The target is an integrase from Alphaproteobacteria, possibly a single domain of it.

Target sequence: MIEIISDLPVSSLRQRMIDEMNMRRFARKTQIDYIRHVERFAYYLGRPPDTATPEDLRQFQIDQRDAGVGLPTMNSIVSALRFFFTRTLDRPDLSRRLYWTCNGCIIASLQSSVRLR

Starting nanobody, numbered sequentially along the chain: QVQLQESGGGLVQAGGSLRLSCAASGRTSSIYNMGWFRQAPGKEREFVATVMLIIDLTVYADFVKGRFTLSRDNAKNMVYLQMNSLKPEDTAVYYCGASTSRGDFRKAENYDYWGQGTQVTVSS

Predicted complex (target, then binder):
């Protein structure tokens, strides 16, 4: 057994997310994409993703839209982050702060908008 | 106290690959983040990639675009940066850094220990 961060007794956050995906029989490509989306979100934060706040999530989605991220990609990221917060972190409150987007559903400004159907 | 030693730099043609290594020794149990920055002449030290050791999550700067892969050997306190599809703009001194703080891992000022740097030169 190799444990470098010495004496940490339990699997890493990454491994916990992988275990949750394996239990649900996610395809390997989906698992890779989900981990990549969490990694990109952590890069956006400059902090571990389990330290995210509701305001961080709101600003993240605004910044993605303003940077021109396409709707399919934005919704793919929402799927990954909602899974991470709900299943790995047991934080469904954070998952509820991530909004879905679609071309007929979004008012011009995201900062004060809730997704309209 | 932590010491960091880089290796693996050199001269390579555009499109080529290099693998950088960083060995950490000393009181490594206090390290939160271990990663790579680079500095081109006349520019500030720029974040490349880091691993958050406790949660085992890697993050990359946007310019990497899948060309670099950071990995580690936890038993040896080593991190590696595999650099593929190298471009002339990747030419820089690459520094291994270790952070003992929970500050923004993208900022060089939050890293307490640095290696001496290894030169990577990518020719056209």
């Amino acid at each position: 057994m190799i444990e470098i961060i010495s004496d940490l007794p339990v699997s890493s956050l990454r491994q916990r997310m992988i275990d949750e995906m394996n239990m649900r029989r996610f395809a390997r490509k989906t698992q890779i994409d989900y981990i990549r989306h969490v990694e990109r979100f952590a890069y956006y934060l400059g902090r571990p993703p389990d330290t995210a706040t509701p305001e961080d999530l709101r600003q993240f989605q605004i910044d993605q839209r303003d940077a021109g991220v396409g709707l399919p990609t934005m919704n793919s990221i929402v799927s990954a982050l909602r899974f991470f917060f709900t299943r790995t972190l047991d934080r469904p409150d954070l998952s509820r702060r991530l909004y879905w987007t679609c071309n007929g559903c979004i008012i011009a400004s995201l900062q004060s908008s809730v997704r309209l159907r | 106290q932590v010491q960091l030693q880089e290796s693996g730099g050199g001269l390579v043609q555009a499109g080529g690959s290099l693998r950088l290594s960083c060995a950490a020794s000393g009181r490594t149990s206090s390290i939160y983040n271990m990663g790579w920055f680079r500095q081109a002449p006349g520019k500030e030290r720029e974040f490349v990639a880091t691993v958050m050791l406790i949660i085992d999550l890697t993050v990359y700067a946007d310019f990497v675009k899948g060309r670099f892969t950071l990995s580690r050997d936890n038993a040896k306190n080593m991190v590696y940066l595999q650099m593929n599809s190298l471009k002339p703009e990747d030419t820089a001194v690459y520094y291994c850094g270790a952070s003992t703080s929970r500050g923004d891992f993208r900022k060089a000022e939050n890293y307490d220990y640095w290696g001496q740097g290894t030169q990577v030169t990518v020719s056209s």

Every structure and every change in binding described here comes from prediction, not from measurement.

Problem: The first mutant combines L57R in CDR2 with F105W and R106Q in CDR3. L57 rests on the target's E39 and P49. F105 lies against target A42, Y43, G46 and R47, with a backbone hydrogen bond to G46, while R106 hydrogen-bonds to the backbone of target Y43 and Y44. How does the mutant compare with the starting design?

Solution: It ranks far worse and cannot be placed reliably on the target, so the starting design remains the incumbent. Three contacting side chains change together, and none can be blamed alone.

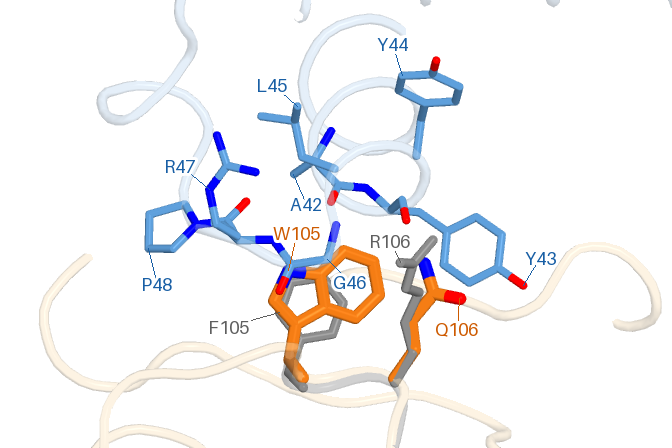
F105W and R106Q, overlaid on the earlier pose near target Y43, G46 and R47, with old side chains gray, new ones orange and target residues blue. In every panel, a dashed line is a polar contact in that particular model; the text counts only contacts that most of the models share.

Problem: G103 in CDR3 only grazes the target's G46. What does adding a charged side chain through G103D do?

Solution: The ranking hardly moves, and the incumbent stays. The nanobody adopts a different pose, yet D103 still only grazes G46, so the carboxylate appears to find no useful partner.

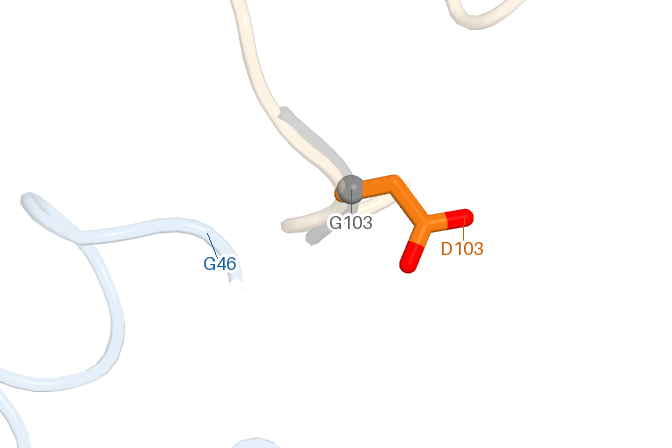
G103D near target G46, with the old binder overlaid on the new pose.

Problem: L57T puts a smaller, polar side chain where leucine meets the target's E39 and P49. How does this mutant fare?

Solution: It ranks worse and is dropped. No dependable pose emerges, but threonine, which is shorter and branches at its beta carbon, may cover this surface less well than leucine.

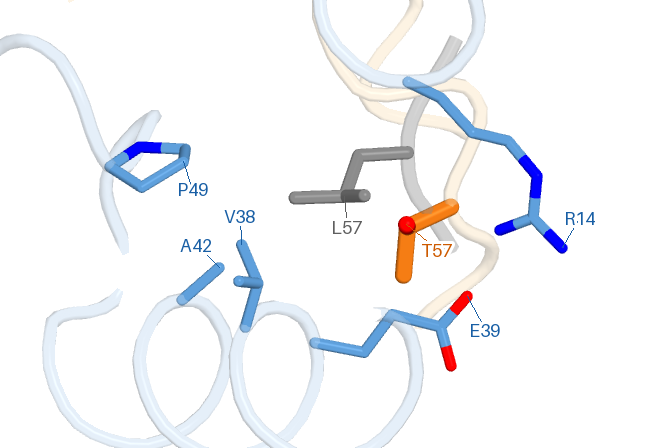
L57T beside target E39, A42 and P49.

Problem: The next mutant carries S29P in CDR1, with I54L and I55F in CDR2. S29 has no lasting target contact, I54 brushes the target's I5 and L8, and I55 sits against target L13 and P48. What follows?

Solution: This mutant ranks better and becomes the incumbent, with all three mutations carried forward. The pose shifts. L54 nestles against target L13 and P48 and forms a backbone hydrogen bond with L13, while F55 reaches target L13, R14, I35, V38, E39 and F84. P29 makes no steady contact.

Elsewhere, the nanobody's R102 gains a salt bridge to target D50 and contact with T51. Its F47, L57 and V59 lose their contacts with target Y43, P49 and A42, respectively. Burying an aromatic ring in a largely hydrophobic patch between helices is a plausible source of the gain, although no mutation is tested alone.

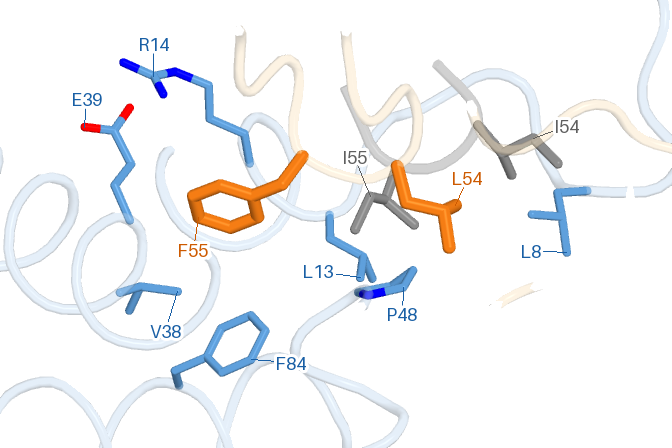
I54L and I55F among target L13, R14, V38, E39, P48 and F84.

Problem: Y32 in CDR1 has no persistent contact with the target. Does trading its ring for a small amide, Y32N, matter?

Solution: The mutant ranks about level with the incumbent and is not kept. N32 is just as uninvolved, which suggests that the interface does not need a ring here.

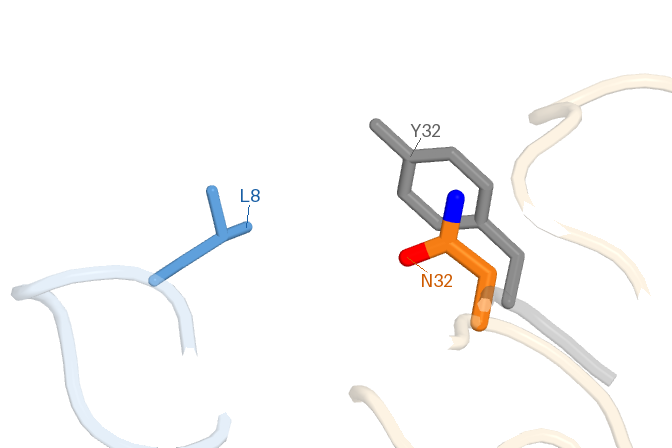
Y32N near target L8.

Problem: F105 now lies against the target's G46 and R47 and retains its backbone hydrogen bond to G46. What happens when F105S removes the ring?

Solution: Little changes in the ranking, and the incumbent holds. S105 keeps the backbone bond and adds a side-chain hydrogen bond to the G46 backbone. The nanobody's M52 trades target P48 for A42, G46 and R47, and its D104 loses touch with G46. Position 105 seems to contribute mainly through its backbone, though the new contacts may also offset the missing ring.

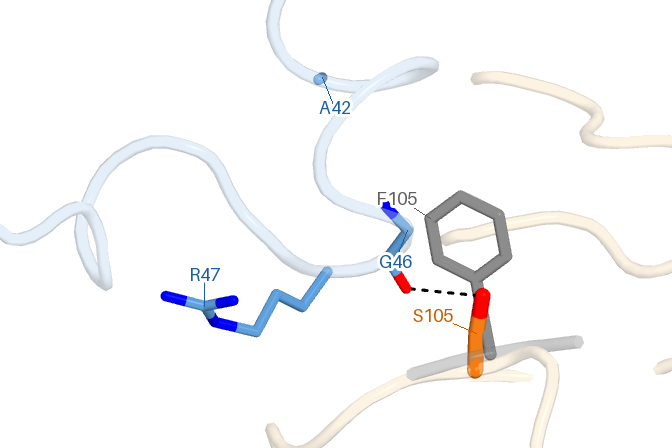
F105S beside target A42, G46 and R47.

Problem: F105Y instead keeps the ring that meets target G46 and R47 and adds a hydroxyl. Where does this mutant land?

Solution: It ties, roughly, so phenylalanine stays. Y105 preserves the backbone bond and the contact with G46 but not with R47, and the nanobody's F55 picks up target P49. The bond survives with phenylalanine, serine and tyrosine, which may explain their similar standing.

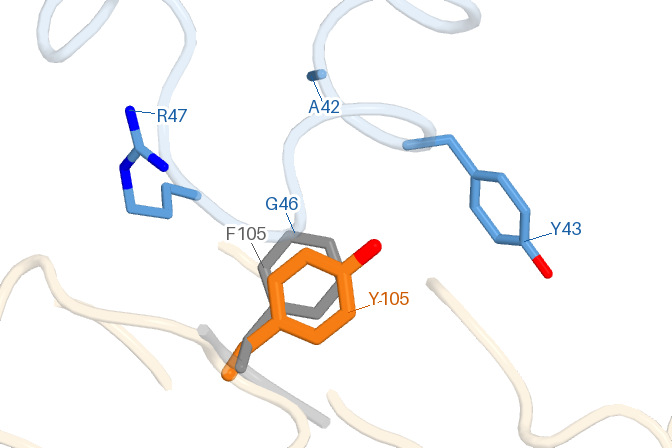
F105Y beside target Y43, G46 and R47.

Problem: S30Y, L57M and V59S arrive together. S30 hydrogen-bonds to the backbone of the target's D7, L57 contacts target E39 and A42, and V59 leans on target Y43. What is their combined effect?

Solution: The ranking is essentially unchanged, and none is adopted. Y30 swaps the hydrogen bond for contact with target P9, M57 spans E39, A42 and Y43, and S59 still meets Y43. The nanobody's F55 gains target P49, while F105 loses R47. Long, flexible methionine looks like a workable substitute for leucine, though gains and losses could be cancelling.

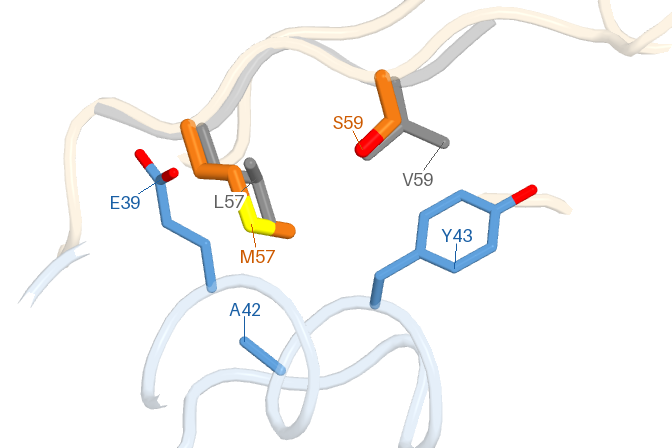
L57M and V59S along target E39, A42 and Y43.

Problem: D104 in CDR3 presses against the target's G46. D104N keeps nearly the same shape but removes the negative charge. Which way does the ranking go?

Solution: The mutant ranks better, and N104 joins the incumbent. It only skims target G46 and R47, while the nanobody's L57 gains contact with target Y43. These contacts do not clearly explain the gain. One possibility is that a neutral amide costs less than a carboxylate to shield partly from water.

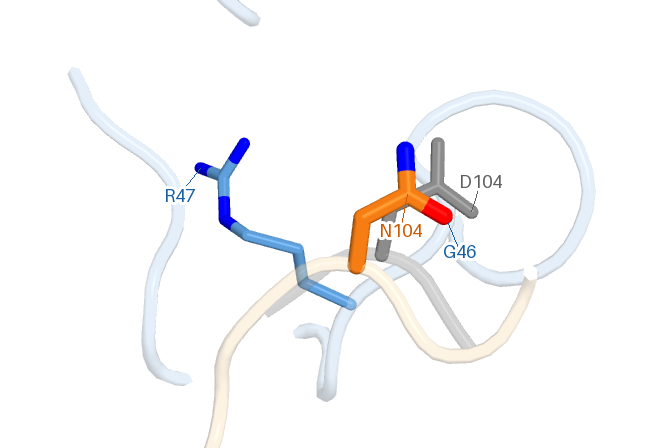
D104N next to target G46 and R47.

Problem: This mutant joins S30T and I31L in CDR1 with R106T in CDR3. In the incumbent, neither S30 nor I31 holds a steady contact, and R106 hydrogen-bonds to the backbone of target Y43. How does the combination do?

Solution: It ranks far worse and is discarded. T30 brushes target S6, and neither L31 nor T106 engages the target consistently, although F55 gains a hydrogen bond involving the backbone at target R14. The likeliest cause is that threonine cannot reach the Y43 backbone as arginine does, but the CDR1 mutations are not ruled out.

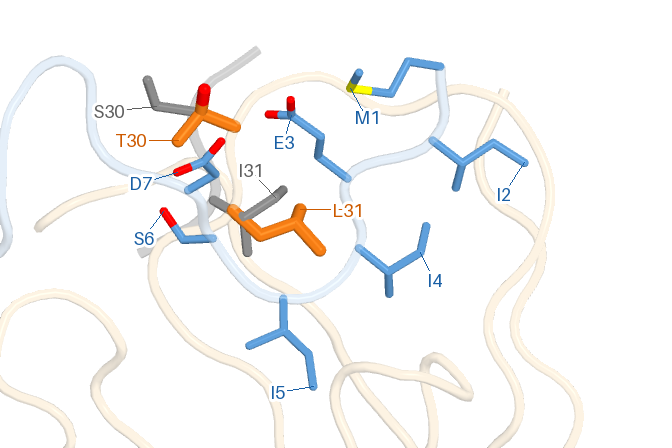
S30T and I31L near target I5, S6 and D7.

Problem: S30, with no stable target contact, now changes alone. What comes of S30N?

Solution: There is no real difference in rank, so serine remains. N30 makes only a glancing contact with target D7, presumably too peripheral to count.

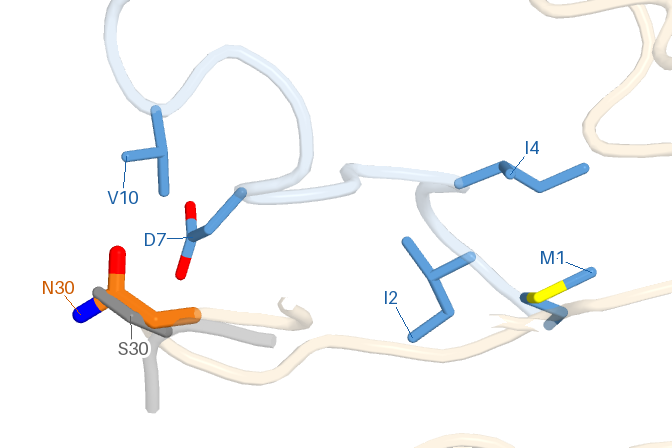
S30N near target I4, D7 and V10.

Problem: Consider I31V, M52L and F105E together. I31 has no regular partner, M52 in CDR2 covers the target's P48 and P49, and F105 meets target G46 and R47, with its backbone bond to G46. How does the mutant rank?

Solution: Far worse, with no trustworthy pose, and the incumbent is kept. Leucine may fit the prolines less well than flexible methionine, or a charge at 105 may be unwelcome where neutral residues are tolerated. The mutant cannot separate these possibilities or exclude I31V.

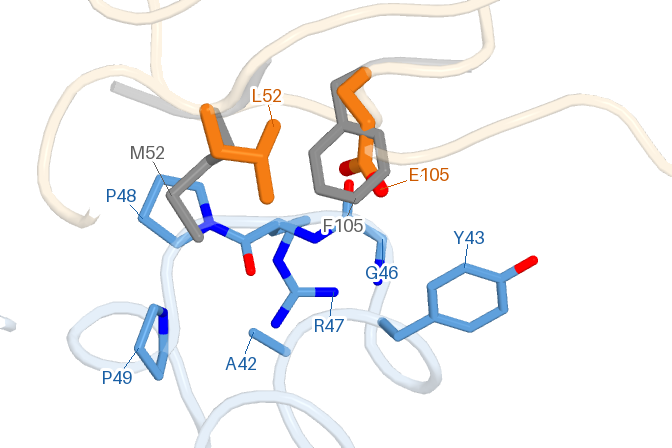
M52L and F105E, overlaid on the earlier pose near target G46, R47, P48 and P49.

Problem: Next come Y32W, L57P and R102K. Y32 makes no sustained contact, and L57 lies across the target's E39, A42 and Y43. R102 in CDR3 touches target P48 and T51 and forms a salt bridge with D50. What is the result?

Solution: The mutant falls far below the incumbent and is set aside, its placement uncertain. Proline may distort CDR2, and lysine keeps the charge but lacks arginine's broad, flat hydrogen-bonding group. Either could matter, as could the bulkier W32.

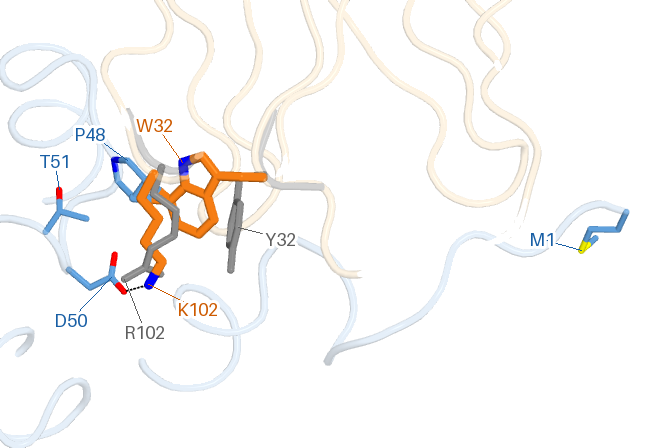
R102K and Y32W, with target P48, D50 and T51.

Problem: L54 fits against the target's L13 and P48, and its backbone hydrogen-bonds to that of L13. What does L54P do on its own?

Solution: It ranks far worse and yields no reliable pose, so leucine is retained. Proline has no backbone NH and restricts the loop's shape, so it probably disrupts the pairing with L13 while also giving up leucine's hydrophobic reach.

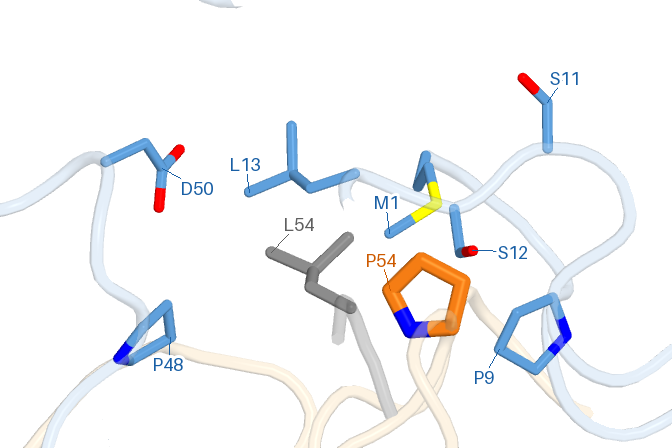
L54P, overlaid on the earlier pose near target S12, L13 and P48.

Problem: R27 in CDR1 lies against the target's E3 and forms a salt bridge with it. How does R27K compare?

Solution: The two rank about equally, and the incumbent stands. K27 contacts target I2 and makes no salt bridge to E3. That ion pair, near the end of the target chain, apparently adds little to predicted binding.

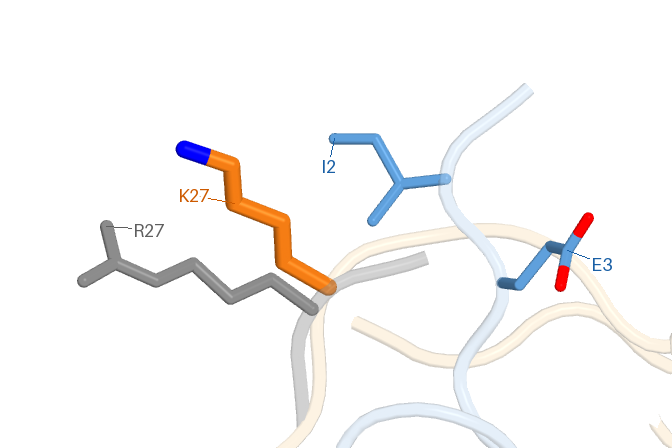
R27K beside target I2 and E3.

Problem: L57I replaces the leucine that contacts target E39, A42 and Y43 with its isomer. What does moving the branch point do?

Solution: This mutant ranks far worse and is not retained. I57 still meets E39 and A42 but loses Y43. That loss alone hardly explains so large a drop, since an earlier incumbent also lacks this contact at 57. With threonine ranking worse too, beta branching may suit the position poorly.

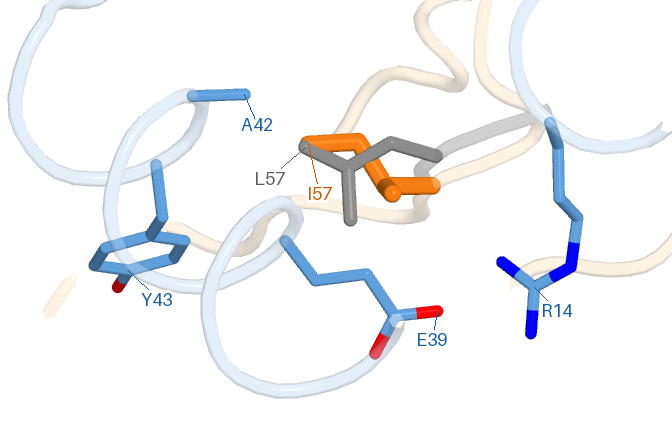
L57I beside target E39, A42 and Y43.

The best design overall carries S29P, I54L, I55F and D104N. It ranks far better than the start, and its interface is predicted with confidence.

Final sequence: QVQLQESGGGLVQAGGSLRLSCAASGRTPSIYNMGWFRQAPGKEREFVATVMLLFDLTVYADFVKGRFTLSRDNAKNMVYLQMNSLKPEDTAVYYCGASTSRGNFRKAENYDYWGQGTQVTVSS

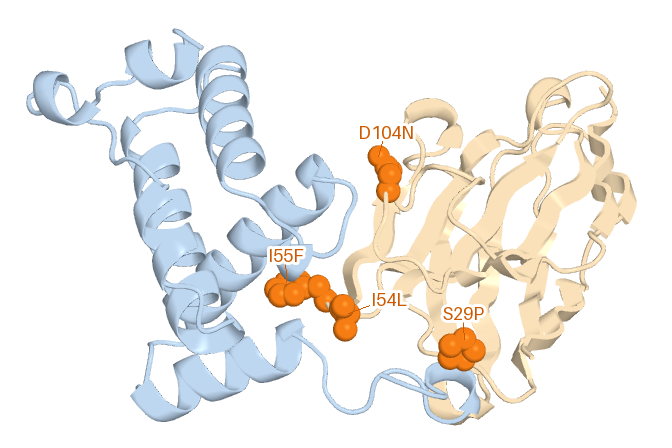
The whole final complex, with the target pale blue, the binder pale orange and side chains that differ from the start as orange spheres.

The predictions favor a hydrophobic CDR2 against this target. That means leucine at 54, with its backbone paired to target L13, and phenylalanine at 55, lying among target L13, R14, I35, V38 and E39, although their benefit is seen only together and alongside S29P. Position 57 suits leucine, or possibly methionine, across target E39, A42 and Y43. M52 covers target P48 and P49.

In CDR3, the predictions favor neutral asparagine over aspartate at 104 and accept phenylalanine, tyrosine or serine at 105, each keeping the backbone bond to target G46. R102, paired with target D50, and R106, bonded to the Y43 backbone, look worth keeping, though they and M52 are changed only in combinations. CDR1 positions 27, 30 and 32 tolerate the single substitutions tried. The clearest things to avoid for predicted binding are proline at 54 and beta-branched threonine or isoleucine at 57.